# Substitutions in a nanobody modelled against a phage head-tail joining protein

The target was a phage head-tail joining protein from Hyphomicrobiales, possibly a single domain of it.

Target sequence: MRAGKLRDTVIFRRNTPVPDGRGGAEDKWGDLFETCCELQMSKGRERVAAGTISAPASGVLHVRYCSQAASLSEKDIAVIDSEIYNIRSIIDPDRRKRRLELVVERGVAV

Starting nanobody, numbered sequentially along the chain: QVQLVESGGGLVQAEGSLRLSCLVSGDLFGQGLLGWYRQAPGKQREFVARILTSGSTRYADSVRGRFTISKDNSKKTLYLQMGSLQPEDTAVYYCRLVVNTPYWGQGTQVTVSS

Backbone model:
Amino acid sequence: MRAGKLRDTVIFRRNTPVPDGRGGAEDKWGDLFETCCELQMSKGRERVAAGTISAPASGVLHVRYCSQAASLSEKDIAVIDSEIYNIRSIIDPDRRKRRLELVVERGVAV
Amino acid sequence: QVQLVESGGGLVQAEGSLRLSCLVSGDLFGQGLLGWYRQAPGKQREFVARILTSGSTRYADSVRGRFTISKDNSKKTLYLQMGSLQPEDTAVYYCRLVVNTPYWGQGTQVTVSS
């Protein structure tokens, strides 16, 4: 993570399924919170033009630690610059509650 | 099934105003992250503004202070009020809704003459 420069903004979203009355559930998505971030894709920054979805790519999303970020799970999604990223893992890399590193993938439906 | 239909584009003189509308059919309006994007000829589509389900807004630096995003939940309609228009604002403007995937409208042309 570049020191002192979280230049992107991420919005995290969560599905809170609602029972459908048949033993199943219907999706219900909502915003969790918004925060500054830095996204590092595997081959540098990559942005997909609106309306076009490229092959899946992975990266690391850096955010500051806070109580909302600590509550994230791999079922949540991240939205950056209109692109949707699936969360594959969430780590506090030094266990000091300073930042989180999220392994993310673009272009894959949850 | 969700469909997004933009309207309100057209030809306007510099320093003029337009209001764009995006009608969202279907039940996903209340769950969605709504926004406006634009694409000028020969350029990539770029962010203009977005509004969270909470009502919180964000704008591109190039439009902050001149454009206002808003929504009317009862009409399932997203708006972009554009003021102090300049020729550089000429583009096709797109409505976007994000739930767990993005949905896009067909776009509406805005042309600002000098």
């Amino acid at each position: 993570m570049r020191a002192g420069k979280l230049r992107d903004t991420v919005i995290f979203r969560r599905n809170t399924p609602v029972p459908d009355g048949r033993g199943g559930a219907e999706d219900k998505w909502g915003d969790l919170f918004e925060t500054c971030c830095e996204l590092q894709m595997s081959k540098g920054r990559e942005r997909v033009a609106a309306g076009t979805i490229s092959a899946p790519a992975s990266g690391v999303l850096h955010v500051r630690y806070c109580s909302q970020a600590a509550s994230l799970s791999e079922k949540d999604i991240a939205v950056i610059d209109s692109e949707i990223y699936n969360i594959r893992s969430i780590i506090d890399p030094d266990r000091r509650k300073r930042r989180l590193e999220l392994v993310v993938e673009r272009g894959v439906a949850v | 099934q969700v469909q997004l239909v933009e309207s309100g584009g057209g030809l306007v003189q510099a320093e003029g105003s337009l209001r764009l509308s995006c009608l969202v059919s279907g039940d996903l309006f209340g769950q969605g992250l709504l926004g406006w994007y634009r694409q000028a000829p020969g350029k990539q589509r770029e962010f203009v503004a977005r509004i969270l389900t909470s009502g919180s807004t964000r704008y591109a630096d190039s439009v902050r202070g001149r454009f206002t995003i808003s929504k009317d939940n009862s009409k399932k309609t997203l708006y972009l009020q554009m003021g102090s228009l300049q020729p550089e604002d000429t583009a096709v403007y797109y409505c976007r809704l994000v739930v767990n995937t993005p949905y896009w409208g067909q776009g509406t042309q805005v042309t600002v003459s000098s």

Every structure and outcome here was predicted, and none was measured.

## Thr53Lys

We began in the binder's CDR2, where Thr53 rested against target Asp31 and hydrogen-bonded to it through both side chain and backbone. With lysine there, predicted affinity fell. No reliable pose emerged. You might have expected lysine to suit an aspartate, but the charge apparently could not replace threonine's close hydrogen bonding.

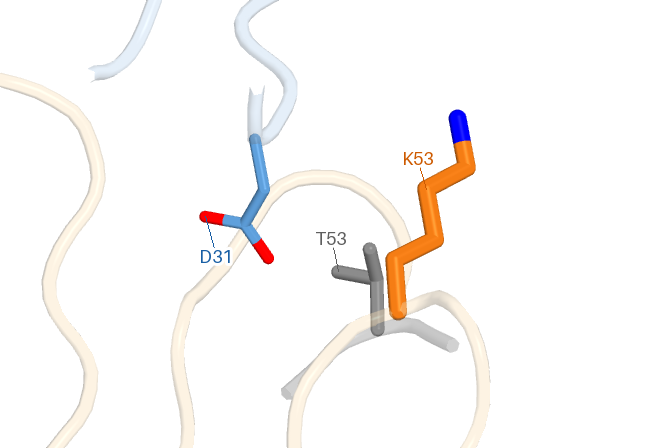
Thr53Lys beside target Asp31, with the old side chain gray, the new one orange and target residues blue. Here and below, any dashes link polar atoms that lie close in one sampled model; the text counts only contacts that most of the models share.

## Gly32Lys

Over in CDR1, Gly32 only grazed target Arg13. Substituting lysine made the modelled interface deteriorate sharply, leaving the pose uncertain. Perhaps there was no room for a side chain, or the loop needed glycine's backbone freedom.

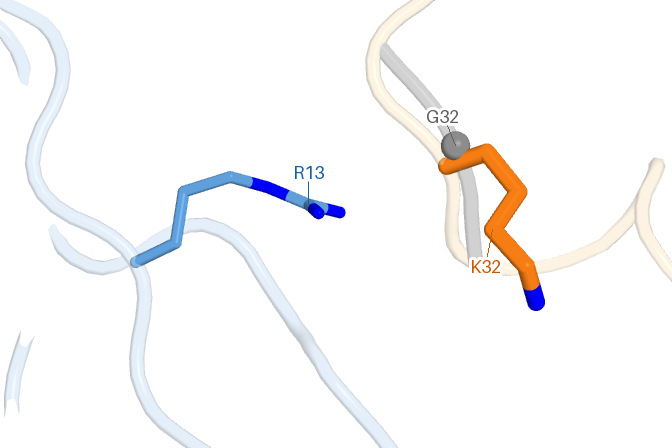
Gly32Lys near target Arg13.

## Gly32Trp and Thr53Tyr

This candidate put aromatic rings at both positions, replacing the glycine near target Arg13 and the threonine bonded to target Asp31. It was predicted to bind much more weakly and had no dependable pose. Crowding was plausible, though we could not apportion it between the rings.

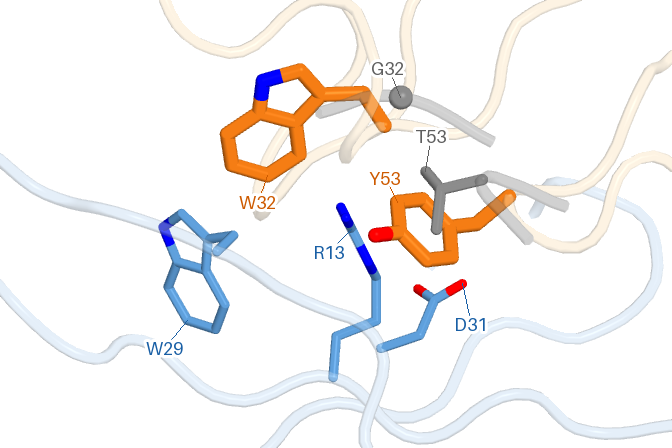
Gly32Trp and Thr53Tyr with target Arg13, Trp29 and Asp31.

## Gly32Asn

What about a smaller, neutral residue for the glycine beside target Arg13? Asparagine was computed to be strongly unfavorable, again without a trustworthy pose. That suggested lysine's charge had not been the whole problem, and that glycine itself mattered.

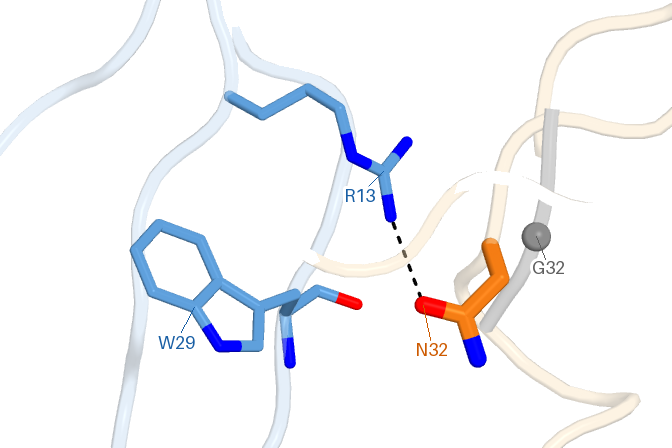
Gly32Asn with target Arg13 and Trp29.

## Val99Met and Asn100Tyr

Now to CDR3. Val99 and Asn100 both lay against target Trp29, and the backbone of Val99 hydrogen-bonded to target Arg13. When they became methionine and tyrosine, predicted affinity fell steeply. The complex could not be modelled with confidence; either larger side chain might have pushed the loop off the tryptophan.

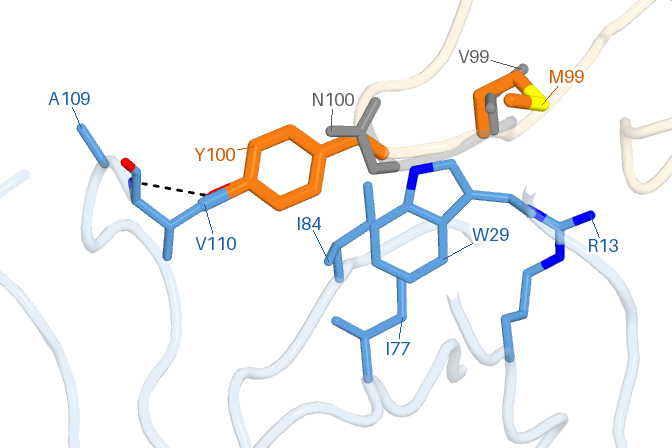
Val99Met and Asn100Tyr with target Arg13, Trp29, Ile77, Ile84, Ala109 and Val110.

## Arg58Asn

Arg58, in CDR2, made only glancing contact with target Thr9 and Glu34. On substitution with asparagine, the modelled interface deteriorated and the pose became doubtful. Even at that distance, arginine's positive charge may have helped by attracting the glutamate.

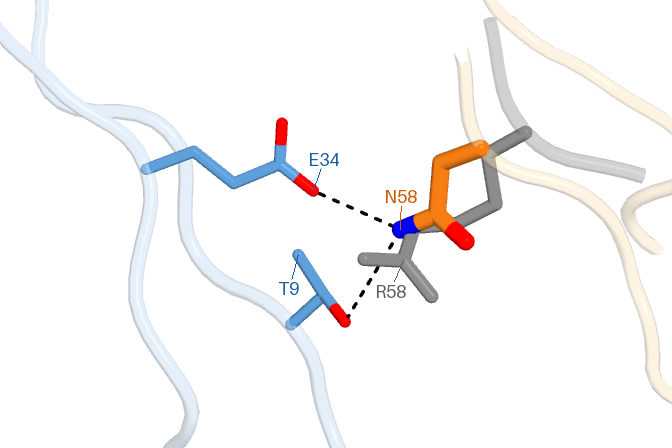
Arg58Asn near target Thr9 and Glu34.

## Gly32Tyr and Thr53Ile

Here tyrosine replaced the glycine by target Arg13, and isoleucine the threonine on target Asp31. The pair was computed to be highly unfavorable, with no convincing pose. Isoleucine lacked threonine's hydroxyl, but losing the glycine could have been enough by itself.

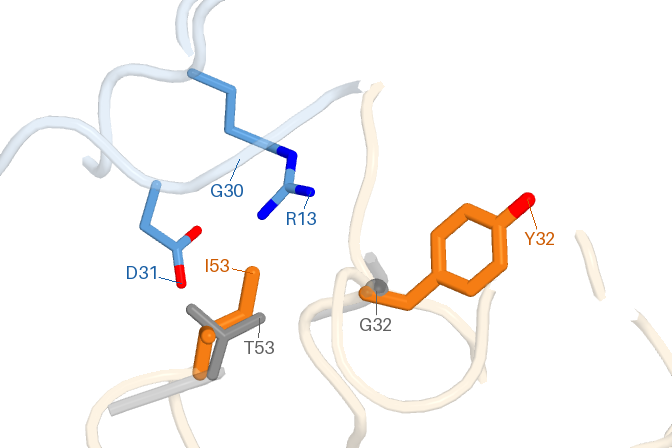
Gly32Tyr and Thr53Ile, overlaid on the parent's pose, with target Arg13, Gly30 and Asp31.

## Gly32Met and Leu33Ile

Binder Leu33 sat on a hydrophobic patch formed by target Ile11 and Val79. It became isoleucine, while Gly32, at the edge of target Arg13, became methionine. Predicted affinity fell, though less than with the earlier glycine substitutions. The pose was unresolved, so contacts could not explain the difference, and the starting design remained the parent.

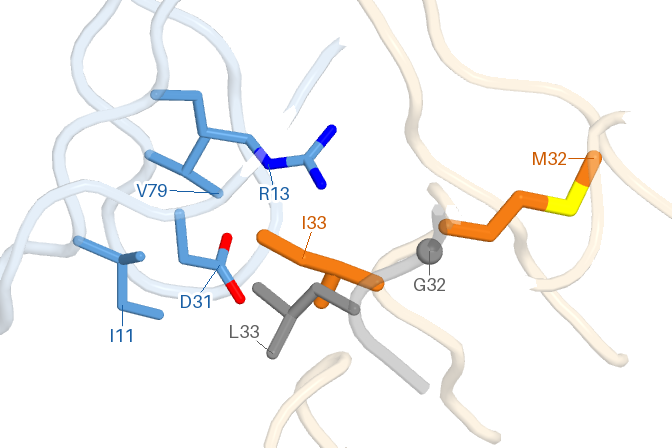
Gly32Met and Leu33Ile with target Ile11, Arg13, Asp31 and Val79.

## Val99Ile

Back in CDR3, this substitution added one carbon to the valine that leaned on target Trp29 and bonded through its backbone to target Arg13. The modelled interface improved greatly, and this candidate became the parent.

Ile99 kept both contacts. Elsewhere, binder Tyr37 and Arg96 gained hydrogen bonds to the backbone of target Asp81, and binder Pro102 settled against target Ile84. My inference was that a little more bulk, with valine's branching preserved, seated the whole loop better.

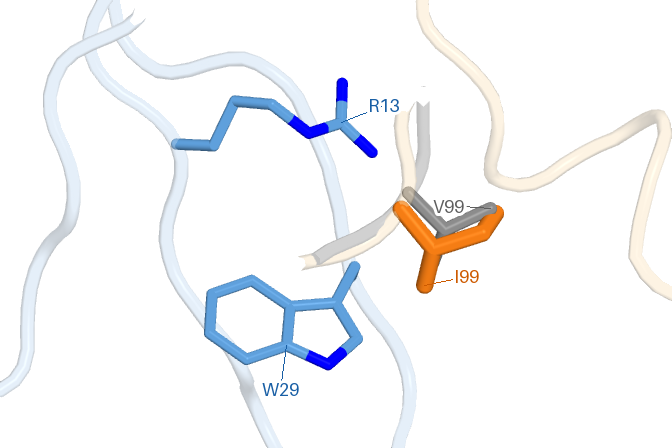
Val99Ile with target Arg13 and Trp29.

## Leu52Tyr

In this parent, CDR2's Leu52 nestled against target Ile11 and Asp31. The tyrosine candidate was predicted to bind far more weakly. No credible pose was found, possibly because a long, rigid ring could not fit where leucine had.

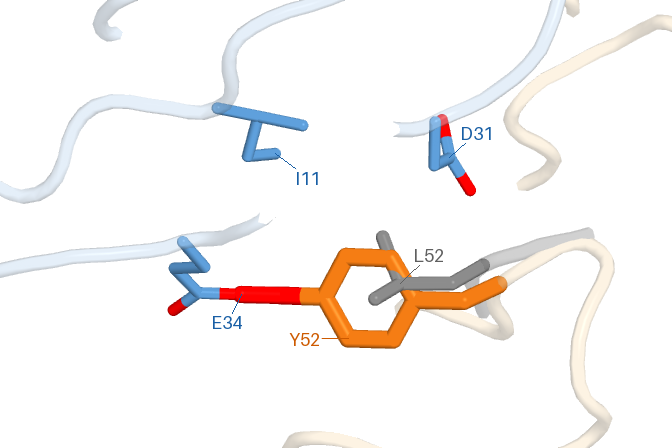
Leu52Tyr with target Ile11, Asp31 and Glu34.

## Thr101Val

Thr101, in CDR3, touched target Ala109. Swapping its hydroxyl for a methyl left predicted affinity essentially unchanged. Val101 only brushed target Ile84, suggesting that this position contributed little. We stayed with the parent.

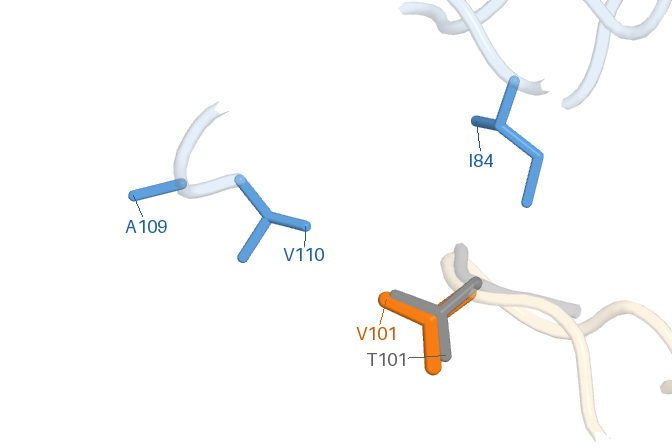
Thr101Val with target Ile84, Ala109 and Val110.

## Thr53Gln and Thr101Arg

Glutamine next replaced the threonine bonded to target Asp31, and arginine the one touching target Ala109. Predicted affinity rose, and both substitutions were carried forward.

Gln53 kept the backbone hydrogen bond to target Asp31, bonded to that residue's own backbone, and lay along it and target Gly30. Arg101 scarcely reached target Ile84. Meanwhile binder Arg58 lost the packing on target Thr9 and the salt bridge to target Glu34 that it had in the parent. An amide is well suited to an exposed strand backbone, so glutamine looked the likelier contributor, but neither substitution was tested alone.

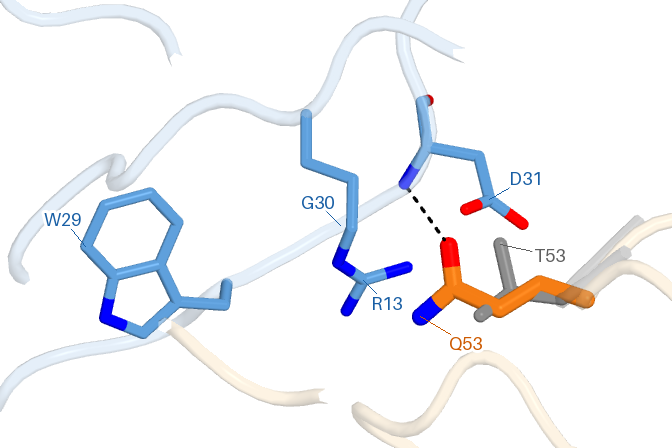
Thr53Gln with target Arg13, Trp29, Gly30 and Asp31.

## Gly32Ser and Leu52Glu

This candidate placed serine at the glycine skirting target Arg13, and glutamate at the leucine on target Ile11 and Asp31. The modelled interface deteriorated badly, with no secure pose. Glutamate would have traded hydrophobic contact for a negative charge near target Asp31 and Glu34, although the missing glycine was also suspect.

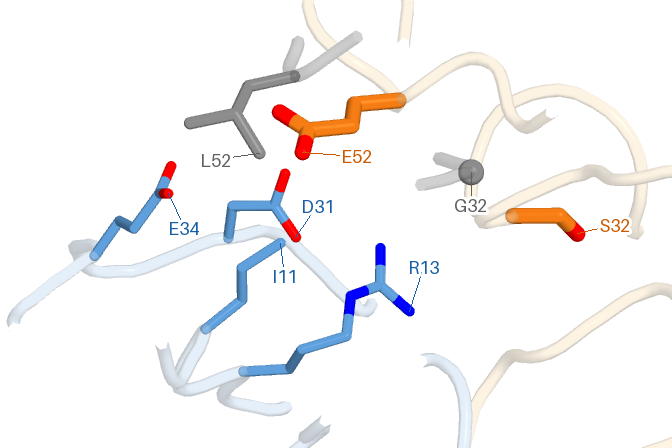
Gly32Ser and Leu52Glu with target Ile11, Arg13, Asp31 and Glu34.

## Leu52Ile

Now consider the same leucine, on target Ile11 and Asp31, exchanged for its isomer. Isoleucine was computed to be unfavorable.

It still met target Ile11 but no longer Asp31. Farther away, binder Tyr37 and Arg96 lost their hydrogen bonds to the backbone of target Asp81, and Arg96 turned to target Ser82 instead. Position 52 thus seemed to depend on leucine's shape as well as its hydrophobicity.

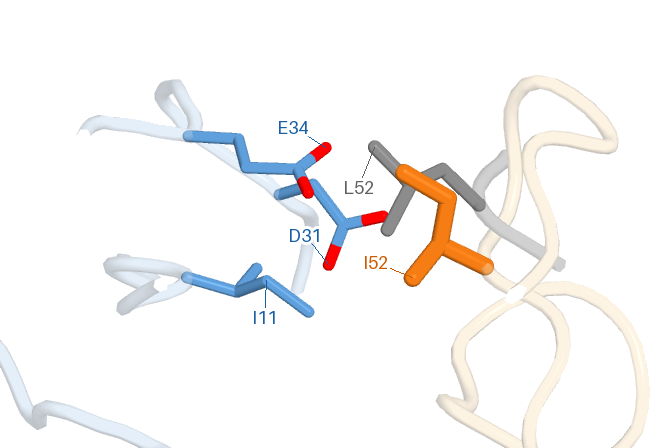
Leu52Ile with target Ile11, Asp31 and Glu34.

## Leu33Phe and Pro102Ala

Binder Leu33 covered target Ile11 and Val79, while Pro102 rested on target Ile84. With phenylalanine and alanine in their places, the candidate was predicted to bind more weakly.

Phe33 kept both partners and added target Arg13. Binder Gln31 also gained a hydrogen bond to the backbone of target Asp27, and binder Val98 reached target Val79. But Ala102 made only faint contact with target Ile84, and binder Tyr37 lost its bond to target Asp81. Those losses may have outweighed the gains, though we could not tell which substitution was responsible.

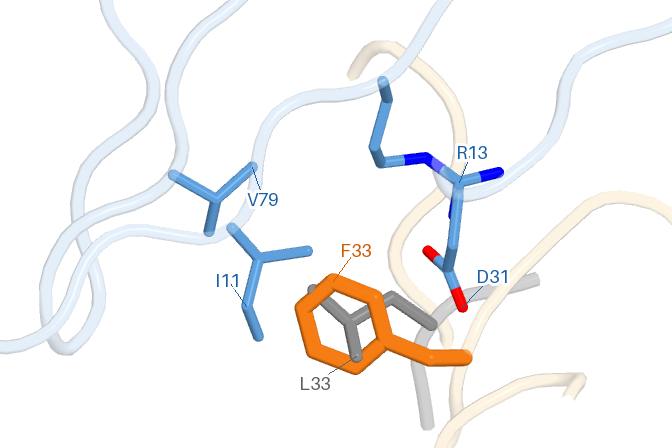
Leu33Phe with target Ile11, Arg13, Asp31 and Val79.

## Arg96Leu

At the base of CDR3, Arg96 hydrogen-bonded to the backbone of target Asp81. With leucine there, the modelled interface improved, and the substitution was kept.

Leu96 gave up that bond and sat against target Ser82, while binder Val98 shifted from target Ile84 to Val79. A compact, uncharged side chain may have fitted this target loop more easily and cost less to shield from water.

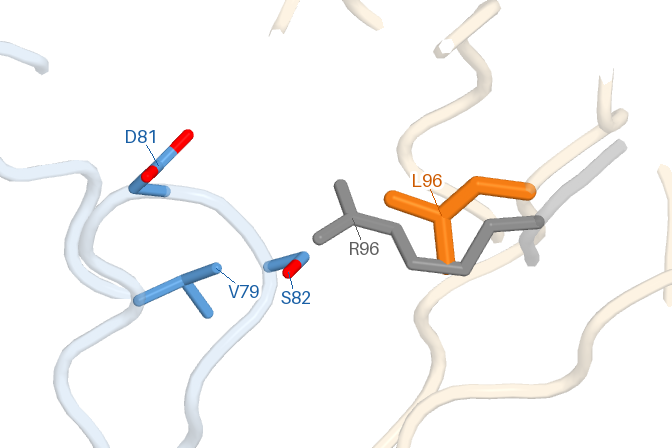
Arg96Leu with target Val79, Asp81 and Ser82.

## What the predictions favored

The best design combined Thr53Gln, Arg96Leu, Val99Ile and Thr101Arg. It had a confidently modelled interface and was predicted to bind much more tightly than the starting nanobody.

Final sequence: QVQLVESGGGLVQAEGSLRLSCLVSGDLFGQGLLGWYRQAPGKQREFVARILQSGSTRYADSVRGRFTISKDNSKKTLYLQMGSLQPEDTAVYYCLLVINRPYWGQGTQVTVSS

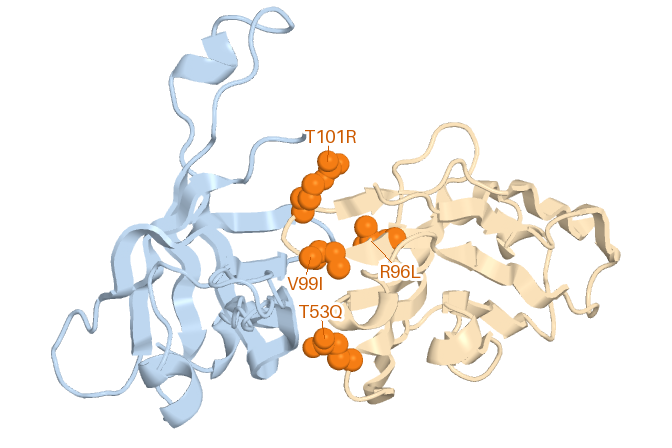
The final complex, with the target pale blue, the binder pale orange and side chains differing from the start as orange spheres.

So what did this target want? On its strands, the predictions favored aliphatic side chains of particular shapes: binder Leu33, Leu52 and Val98 over target Ile11 and Val79, and binder Ile99, alongside Asn100, on target Trp29. That isoleucine was the largest single gain.

Polar contacts surrounded this packing. The backbones of binder Gln31 and Ile99 held target Arg13, and binder Gln53 hydrogen-bonded to the backbone of target Trp29 and Asp31. Positive charge suited target Glu34, which formed salt bridges with binder Arg50 and, once again, Arg58. At the target's Asp81 and Ser82 loop, binder Tyr37 supplied a hydrogen bond and packed together with Leu96 and Trp104. Binder position 101 seemed tolerant, although its arginine ended up bonded to the backbone of target Val110.

The predictions argued against replacing binder Gly32 or Leu52, against lysine at 53, and against shortening Arg58 to asparagine. Every candidate that introduced an aromatic ring also lost predicted affinity, though most carried a second substitution. Modest changes in shape that preserved the backbone hydrogen bonds were the most promising.